Scientist: How does a small protein hold a site where exposed strand backbone and greasy side chains lie among charged loops? The target is a DUF4176 domain-containing protein from Eubacteriales, and the binder is a 70-residue minibinder.

Target sequence: MKVYPIGSIIQIRRSQYMIVSHFKTEKDNHFHYYYLCVAYPRGYVGADRLVALAFEEPFDLVHEGALIGRGKSYLEDLTQIATLAQQLDAKVMKRIEFLEYKGFEQMEAEAIK

Starting binder: GEVRLRITFFNPALFLRPETYDAVLRPAPPLEDDGEDSELFPYSATFPSERGPETIRMTRRSAAAILRAR

Co-folded model of the target and the binder:
């Protein structure tokens, strides 16, 4: 599965959006992953102007955001987590949450240097 | 009706800890300024945050998996 980084610009119909974050939802041990987006080129103009697109939602890629340093590592980890979630049951989802926590500890240790 | 779920944000800028919120998904009226594109996001997920209530609009496809898990 390909997951697009923050700063990517996508198009649906006649409107363009910029990815500014990623999030997941959980309901009854089912997990789904989403892009958090703002209208492009408008940007963030208020709390009620945020939109979400599921990772599997079809769209046209207009521009892929930069992948450097910690941003690249973050996206690689997120891609692995999202891919596992698509293939695995509820018991493994608890393992995925643990791996997310370990990634946080690793990034924090690197930031302290 | 309304559907309850949990939302967890991944915050790459901080690299600290994912933030998790209790949210409610519901149908939402069209955004008044977006013309034809106002129909693209017929649902909203609303959750309380430290900055007050926040709302994320969702496409029908983005909401569909959550709605089916009832």
């Amino acid at each position: 599965m390909k997951v697009y980084p923050i700063g990517s610009i996508i198009q649906i119909r006649r409107s363009q959006y910029m990815i500014v974050s990623h999030f997941k939802t959980e309901k009854d041990n089912h997990f789904h992953y989403y892009y958090l987006c703002v209208a492009y080129p408008r940007g963030y103009v208020g709390a009620d102007r945020l939109v979400a697109l599921a990772f599997e939602e079809p769209f046209d890629l207009v521009h892929e955001g930069a992948l450097i340093g910690r941003g690249k590592s973050y996206l690689e980890d997120l891609t692995q987590i999202a891919t596992l979630a698509q293939q695995l049951d509820a018991k493994v989802m608890k393992r995925i949450e643990f791996l997310e926590y370990k990634g946080f500890e690793q990034m924090e240790a690197e930031a302290i240097k | 009706g309304e559907v309850r779920l949990r939302i967890t944000f991944f915050n790459p800028a901080l690299f600290l800890r994912p933030e998790t919120y209790d949210a409610v998904l519901r149908p939402a009226p069209p955004l008044e300024d977006d013309g034809e594109d106002s129909e693209l996001f017929p649902y909203s997920a609303t959750f309380p945050s430290e900055r007050g209530p926040e709302t994320i609009r969702m496409t029908r496809r983005s909401a569909a998996a959550i709605l089916r898990a009832r």

Colleague: It has to match hydrogen bonds, shape and charge together. Every structure and binding change here is a computed prediction, unconfirmed by measurement. Edits are always in the binder, and the partners they touch belong to the target.

Scientist: Binder I56 and M58 sit in strand 4, the first against target F23, L36 and L50 through A52, the second against Y34 and A52. The terminal R70 grazes target K27 and D28. Which way does binding move with I56V, M58F and R70V?

Colleague: It is predicted to stay flat, so the start remains the best design so far. Valine loses target F23 while phenylalanine picks it up, so the size changes may offset each other.

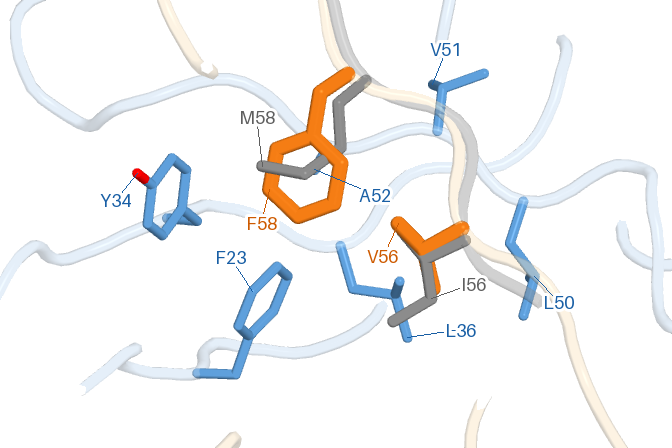
I56V and M58F beside target F23, Y34, L36 and L50 through A52, with old side chains gray, new ones orange and target residues blue. The close-ups each come from a single predicted structure, whose polar contacts are dashed; only those that persist from model to model count as bonds in the text.

Scientist: In strand 1, R6 makes a backbone hydrogen bond and a salt bridge with target E26. L40 in helix 1 meets target I12 and R13, and A65 in helix 2 meets H32. Can the R6K, L40W, A65L mutant out-bind the start?

Colleague: No, it ties in the prediction and is set aside. Lysine loses the salt bridge but keeps the backbone bond. Tryptophan and leucine keep the old partners, suggesting room for larger hydrophobic side chains.

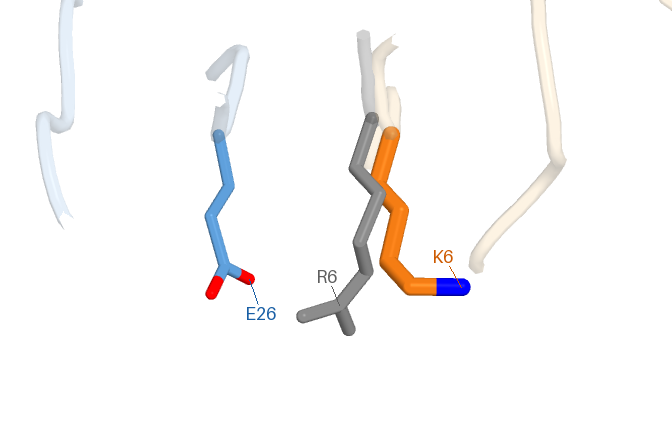
R6K beside target E26.

Scientist: F9 in strand 1 rests on target F23, and S62 in helix 2 hydrogen-bonds to target Y34, A54 and E57. Would F9Q with S62G hurt the binder's grip?

Colleague: No, it is predicted to improve it, and both edits carry forward. Glutamine only brushes the target here, while glycine keeps just the backbone bond to Y34. Binder T55 gains a backbone bond with target A47. Less bulk may let the binder settle differently, though neither edit can take the credit alone.

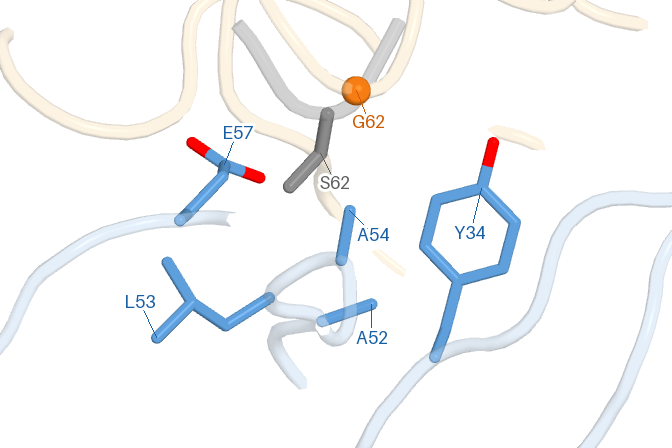
S62G beside target Y34, A52, L53, A54 and E57.

Scientist: Loop residue F10 nestles among target H22, F23, K24, Y33, Y74 and L78, while R68 in helix 2 skims H32. With F10L and R68A, would binding get stronger?

Colleague: No, computed binding stays about the same, and neither is kept. Leucine loses side-chain contact with target Y74 and L78 but retains the rest, including a backbone bond to H22, which may suffice. A68 has no steady partner.

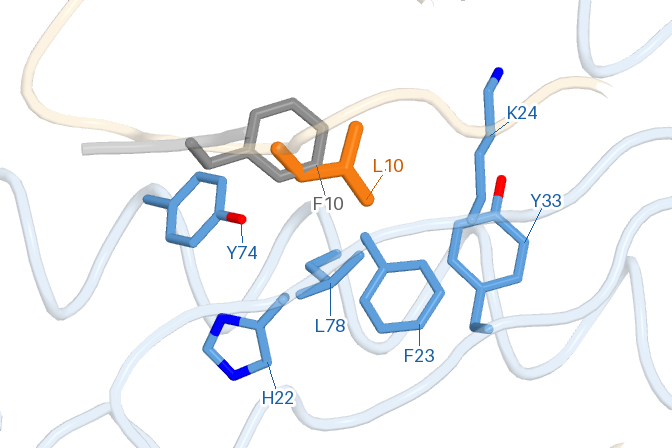
F10L among target H22, F23, K24, Y33, Y74 and L78.

Scientist: Loop residue L14 has no steady contact, G62 bonds to target Y34, and F10 occupies that same pocket. Where does binding go with F10L, L14F and G62S?

Colleague: Downward, by prediction, so the mutant is dropped. Serine touches target Y34 without the backbone bond, and nearby binder A65 and I66 lose target H32 and T25, respectively. That hints that glycine seats helix 2 better, although the other edits could contribute.

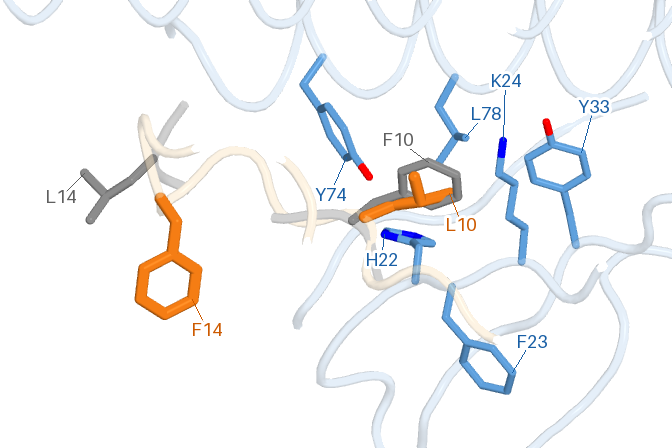
F10L and L14F with target H22, F23, Y33 and Y74, the old binder overlaid on the new pose.

Scientist: In the binder's loops, L31 leans on target R49, F41 lies against Y17 and V51, and R70 grazes K27 and D28. Can L31A, F41A and R70Y beat the best design so far?

Colleague: No, predicted binding falls far short. A31 and Y70 have no steady contact, and A41 scarcely reaches target V51. Stripping two large hydrophobic side chains from the interface is the likely cost.

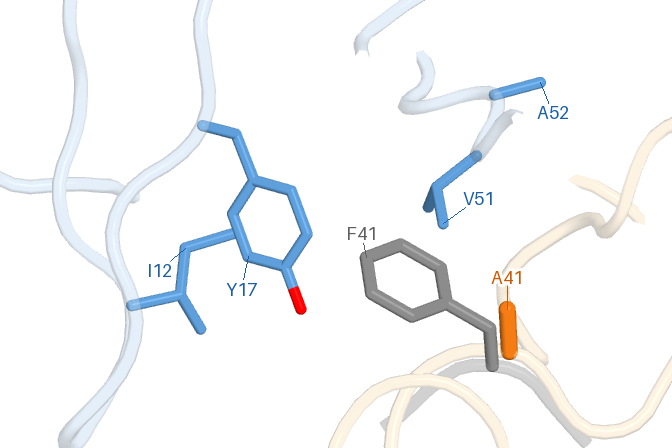
F41A beside target I12, Y17, V51 and A52.

Scientist: L40 covers target I12 and R13, and I66 in helix 2 touches T25, K27 and Y34. Would L40H with I66T loosen the grip?

Colleague: Yes, it is predicted to weaken binding greatly. Histidine hardly meets the old partners, and binder E39 loses its salt bridge to target R13. Threonine hydrogen-bonds to target T25 but gives up K27 and Y34. The polar replacements seem not to repay the lost nonpolar contact.

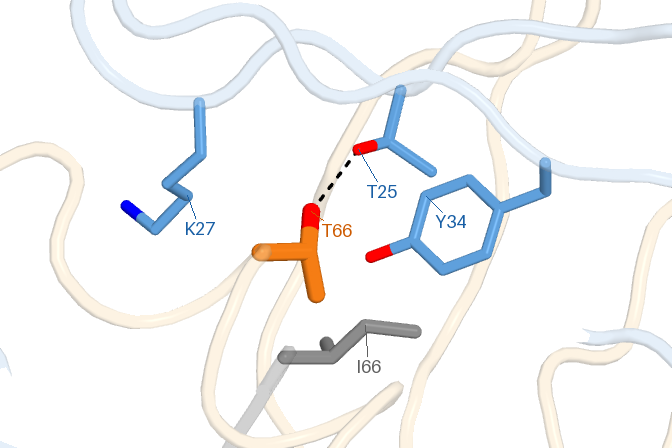
I66T beside target T25, K27 and Y34.

Scientist: Starting again from that leucine and isoleucine, with the same contacts, would L40S and I66Y strengthen binding?

Colleague: No, modelled binding weakens sharply instead. Tyrosine hydrogen-bonds to target T25 and reaches H32 but loses Y34, while serine makes only glancing contact. Both mutants with a polar residue at 40 suggest a need for hydrophobic bulk there, but both also alter 66.

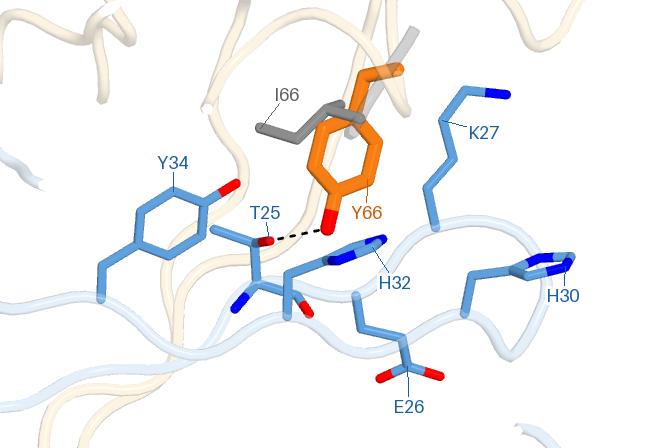
I66Y with target T25, K27, H32 and Y34, the old binder overlaid on the new pose.

Scientist: R6 pairs its backbone with target E26, and E39 in helix 1 forms a salt bridge with target R13. Which direction does binding take with R6Y and E39T?

Colleague: Steeply downward, in the prediction. Y6 pairs with target K24 instead, binder F10 loses its packing against H22, F23 and K24, and T39 has no steady partner. A slipped strand pairing may be the main trouble, though the salt bridge goes too.

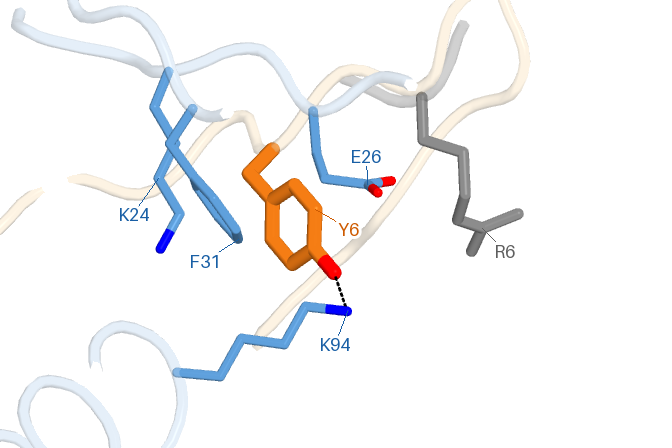
R6Y with target K24, E26, F31 and K94, the old binder overlaid on the new pose.

Scientist: So we still have R6 bonded to target E26, and loop residue A69 against K27 and H30. Can R6K with A69V out-bind the best design so far?

Colleague: No, it is a predicted tie, and neither is adopted. Lysine preserves the backbone pairing that tyrosine shifted. Valine loses alanine's contacts, which suggests they contribute little.

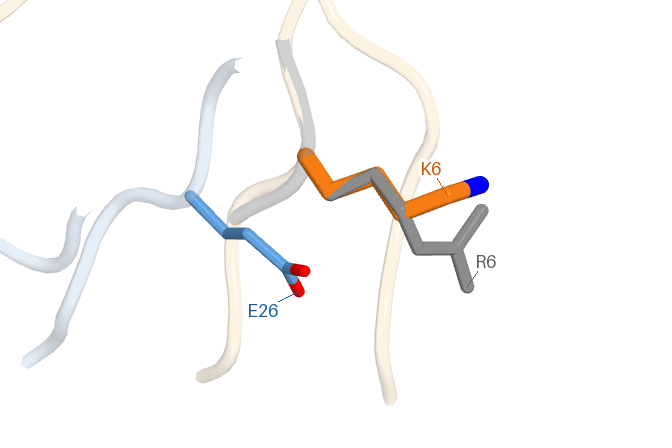
R6K next to target E26.

Scientist: E54 in strand 4 skims target A47 and L50, M58 now touches F23 and Y34, and R61 in helix 2 lies along E56 and E57. Would E54V, M58F and R61E hurt the grip?

Colleague: No, binding is expected to hold steady, so the design stays as it is. Valine remains peripheral, phenylalanine adds target A52, and glutamate sits near the like charge of target E57. Added packing might offset repulsion, or both effects may be small.

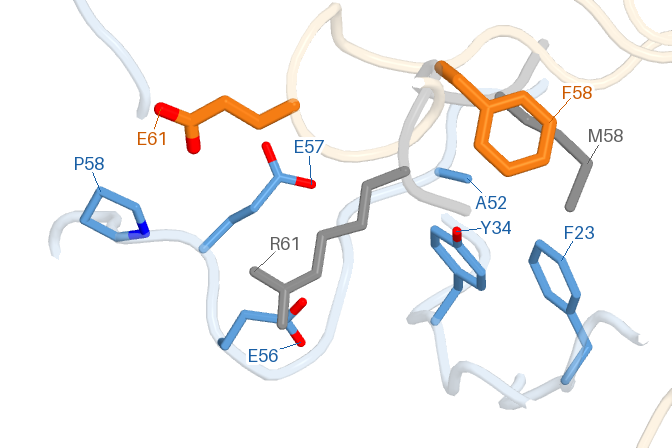
M58F and R61E beside target F23, Y34, A52, E56, E57 and P58.

Scientist: T55 in strand 4 shares a backbone bond with target A47, and A65 both touches and hydrogen-bonds to H32. If the binder carried T55P and A65P, would it bind more strongly?

Colleague: No, it is predicted to bind far more weakly. Both bonds vanish and the pose shifts. Proline lacks an amide hydrogen and restricts the backbone, so it plausibly distorts the strand, the helix or both.

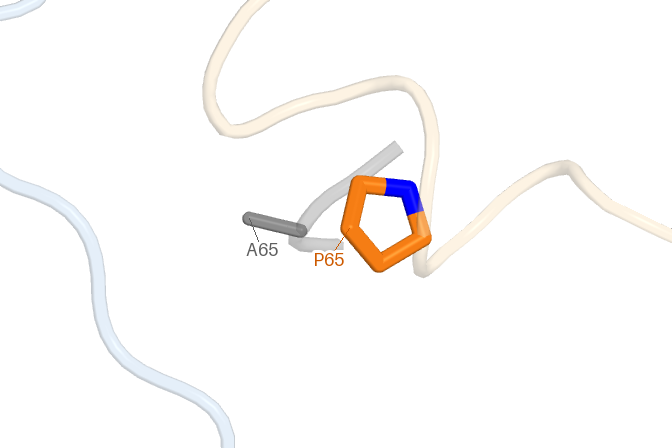
A65P with the old binder overlaid on the new pose and no target residue near enough to draw.

Scientist: Loop residue D33 now only grazes target R42 and R49, while I56 sits among F23, L36, L50, V51 and A52. Which way does binding move with D33E and I56T?

Colleague: Downward, as modelled, even though glutamate gains a salt bridge to target R49. Threonine hydrogen-bonds to target A52 but loses F23, L36 and V51. Similarly sized valine is tolerated alongside M58F, so polarity in this greasy patch is a plausible cause.

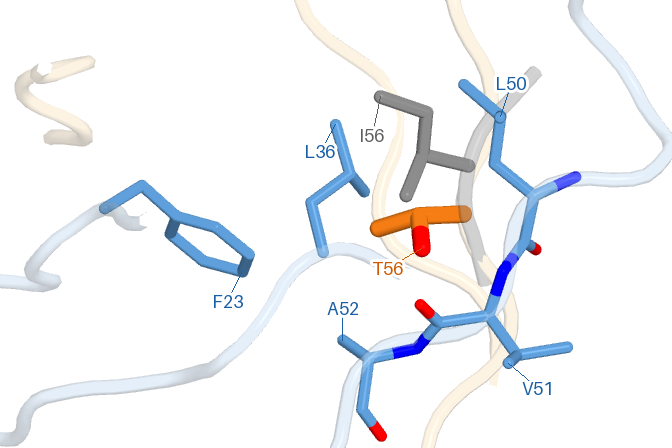
I56T among target F23, L36, L50, V51 and A52.

Scientist: E39 pairs with target R13, and E54 hardly reaches A47 and L50. Can E39R with E54D outdo the best design so far?

Colleague: No, its predicted binding falls short. Aspartate touches target A47, arginine finds no steady partner, and binder F10 loses target Y33. The missing salt bridge might contribute, but these contacts don't single out a cause.

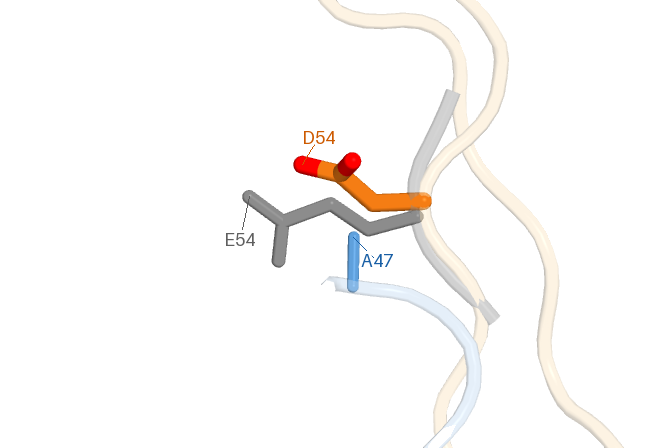
E54D beside target A47, the old binder overlaid on the new pose.

Scientist: L5 in strand 1 touches target T25, D37 in helix 1 hydrogen-bonds to Y17, and A69 meets K27 and H30. Would L5M, D37Y and A69G weaken the hold?

Colleague: No, the predicted hold is about level, and none is kept. Methionine retains target T25, tyrosine lies against V51, and glycine's backbone bonds to H30. These may balance losses elsewhere, including binder T55's bond to target A47.

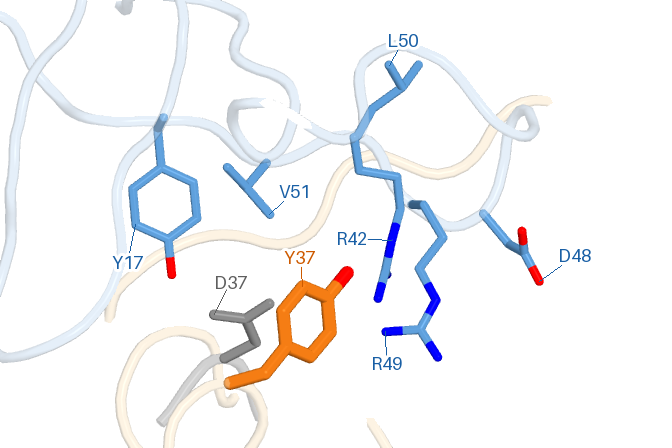
D37Y beside target Y17, R42, R49 and V51.

Scientist: D37 therefore still bonds to target Y17, L14 has no steady partner, and E54 skims A47 and L50. Would L14F, D37E and E54Q make binding stronger?

Colleague: Yes, it is predicted to get stronger, making this the best design so far. E37 forms salt bridges with target R42 and R49 and touches V51, while F14 and Q54 add no contacts. Glutamate's extra methylene probably brings its charge within reach of the arginines, though no mutant isolates that edit.

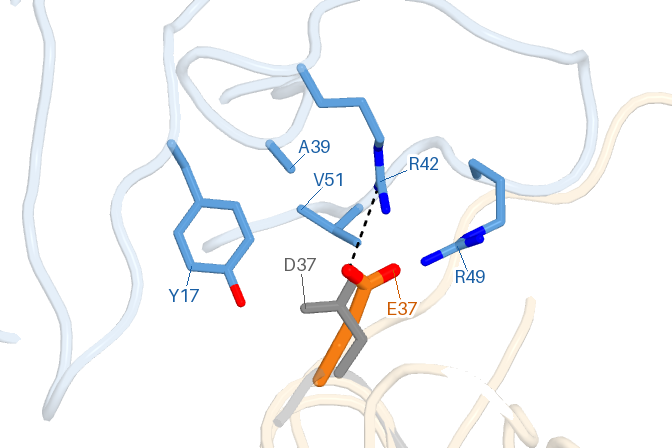
D37E beside target Y17, A39, R42, R49 and V51.

Scientist: In this design Q9 hydrogen-bonds to target S21, E39 pairs with R13, and L40 covers I12 and R13. Where does binding go with Q9F, E39R and L40I?

Colleague: Nowhere; the prediction stays flat, and the edits are left out. Phenylalanine regains target F23, isoleucine keeps leucine's partners, and arginine loses the salt bridge. Unless the effects cancel, neither Q9 nor E39 looks essential.

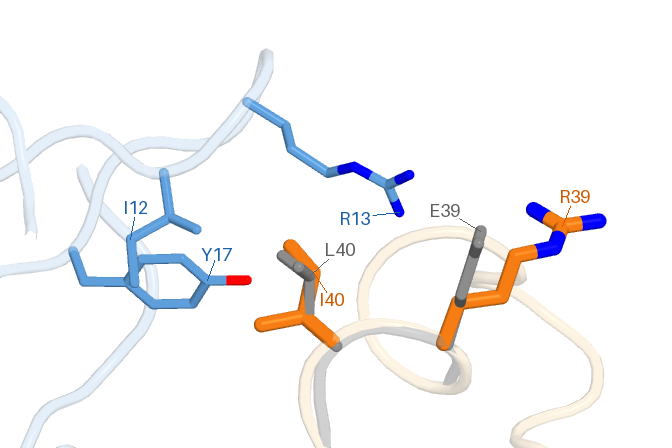
L40I and E39R with target I12, R13 and Y17, the old binder overlaid on the new pose.

Scientist: Which design comes out best overall?

Colleague: The one carrying F9Q, L14F, D37E, E54Q and S62G. It is predicted to bind better than the start, with a confidently modelled interface.

Final binder: GEVRLRITQFNPAFFLRPETYDAVLRPAPPLEDDGEESELFPYSATFPSERGPQTIRMTRRGAAAILRAR

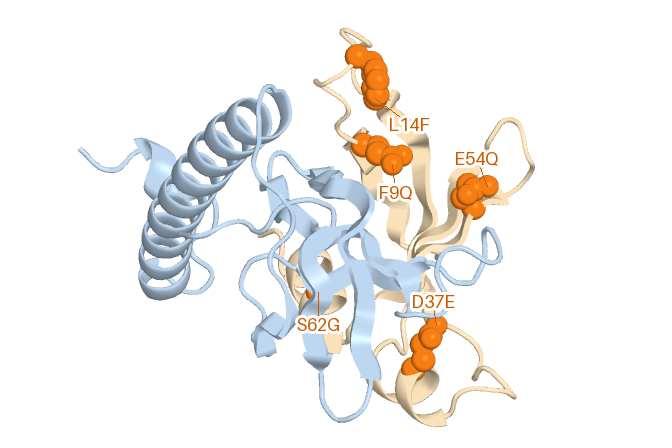
The final complex, with the target pale blue, the binder pale orange and side chains that differ from the start as orange spheres.

Scientist: What does this target want from a binder?

Colleague: The predictions favor backbone pairing along two stretches: binder 6, 8 and 10 with target E26, K24 and H22, and binder 55 and 57 with target A47, L50 and A52. Around these, they favor hydrophobic side chains at binder 10, 40, 41, 56, 58 and 66, with some freedom of size or shape at 10, 40, 56 and 58. They also lean toward glycine at 62, next to target Y34, and glutamate at 37, reaching target R42 and R49.

Because the edits come in groups, each preference is an inference. On that footing, the predictions argue against polar replacements at binder 40, 56 and 66, trimming 31 and 41 to alanine, a tyrosine at 6 that may shift the strand pairing, and proline at 55 and 65, where the binder's backbone bonds to the target.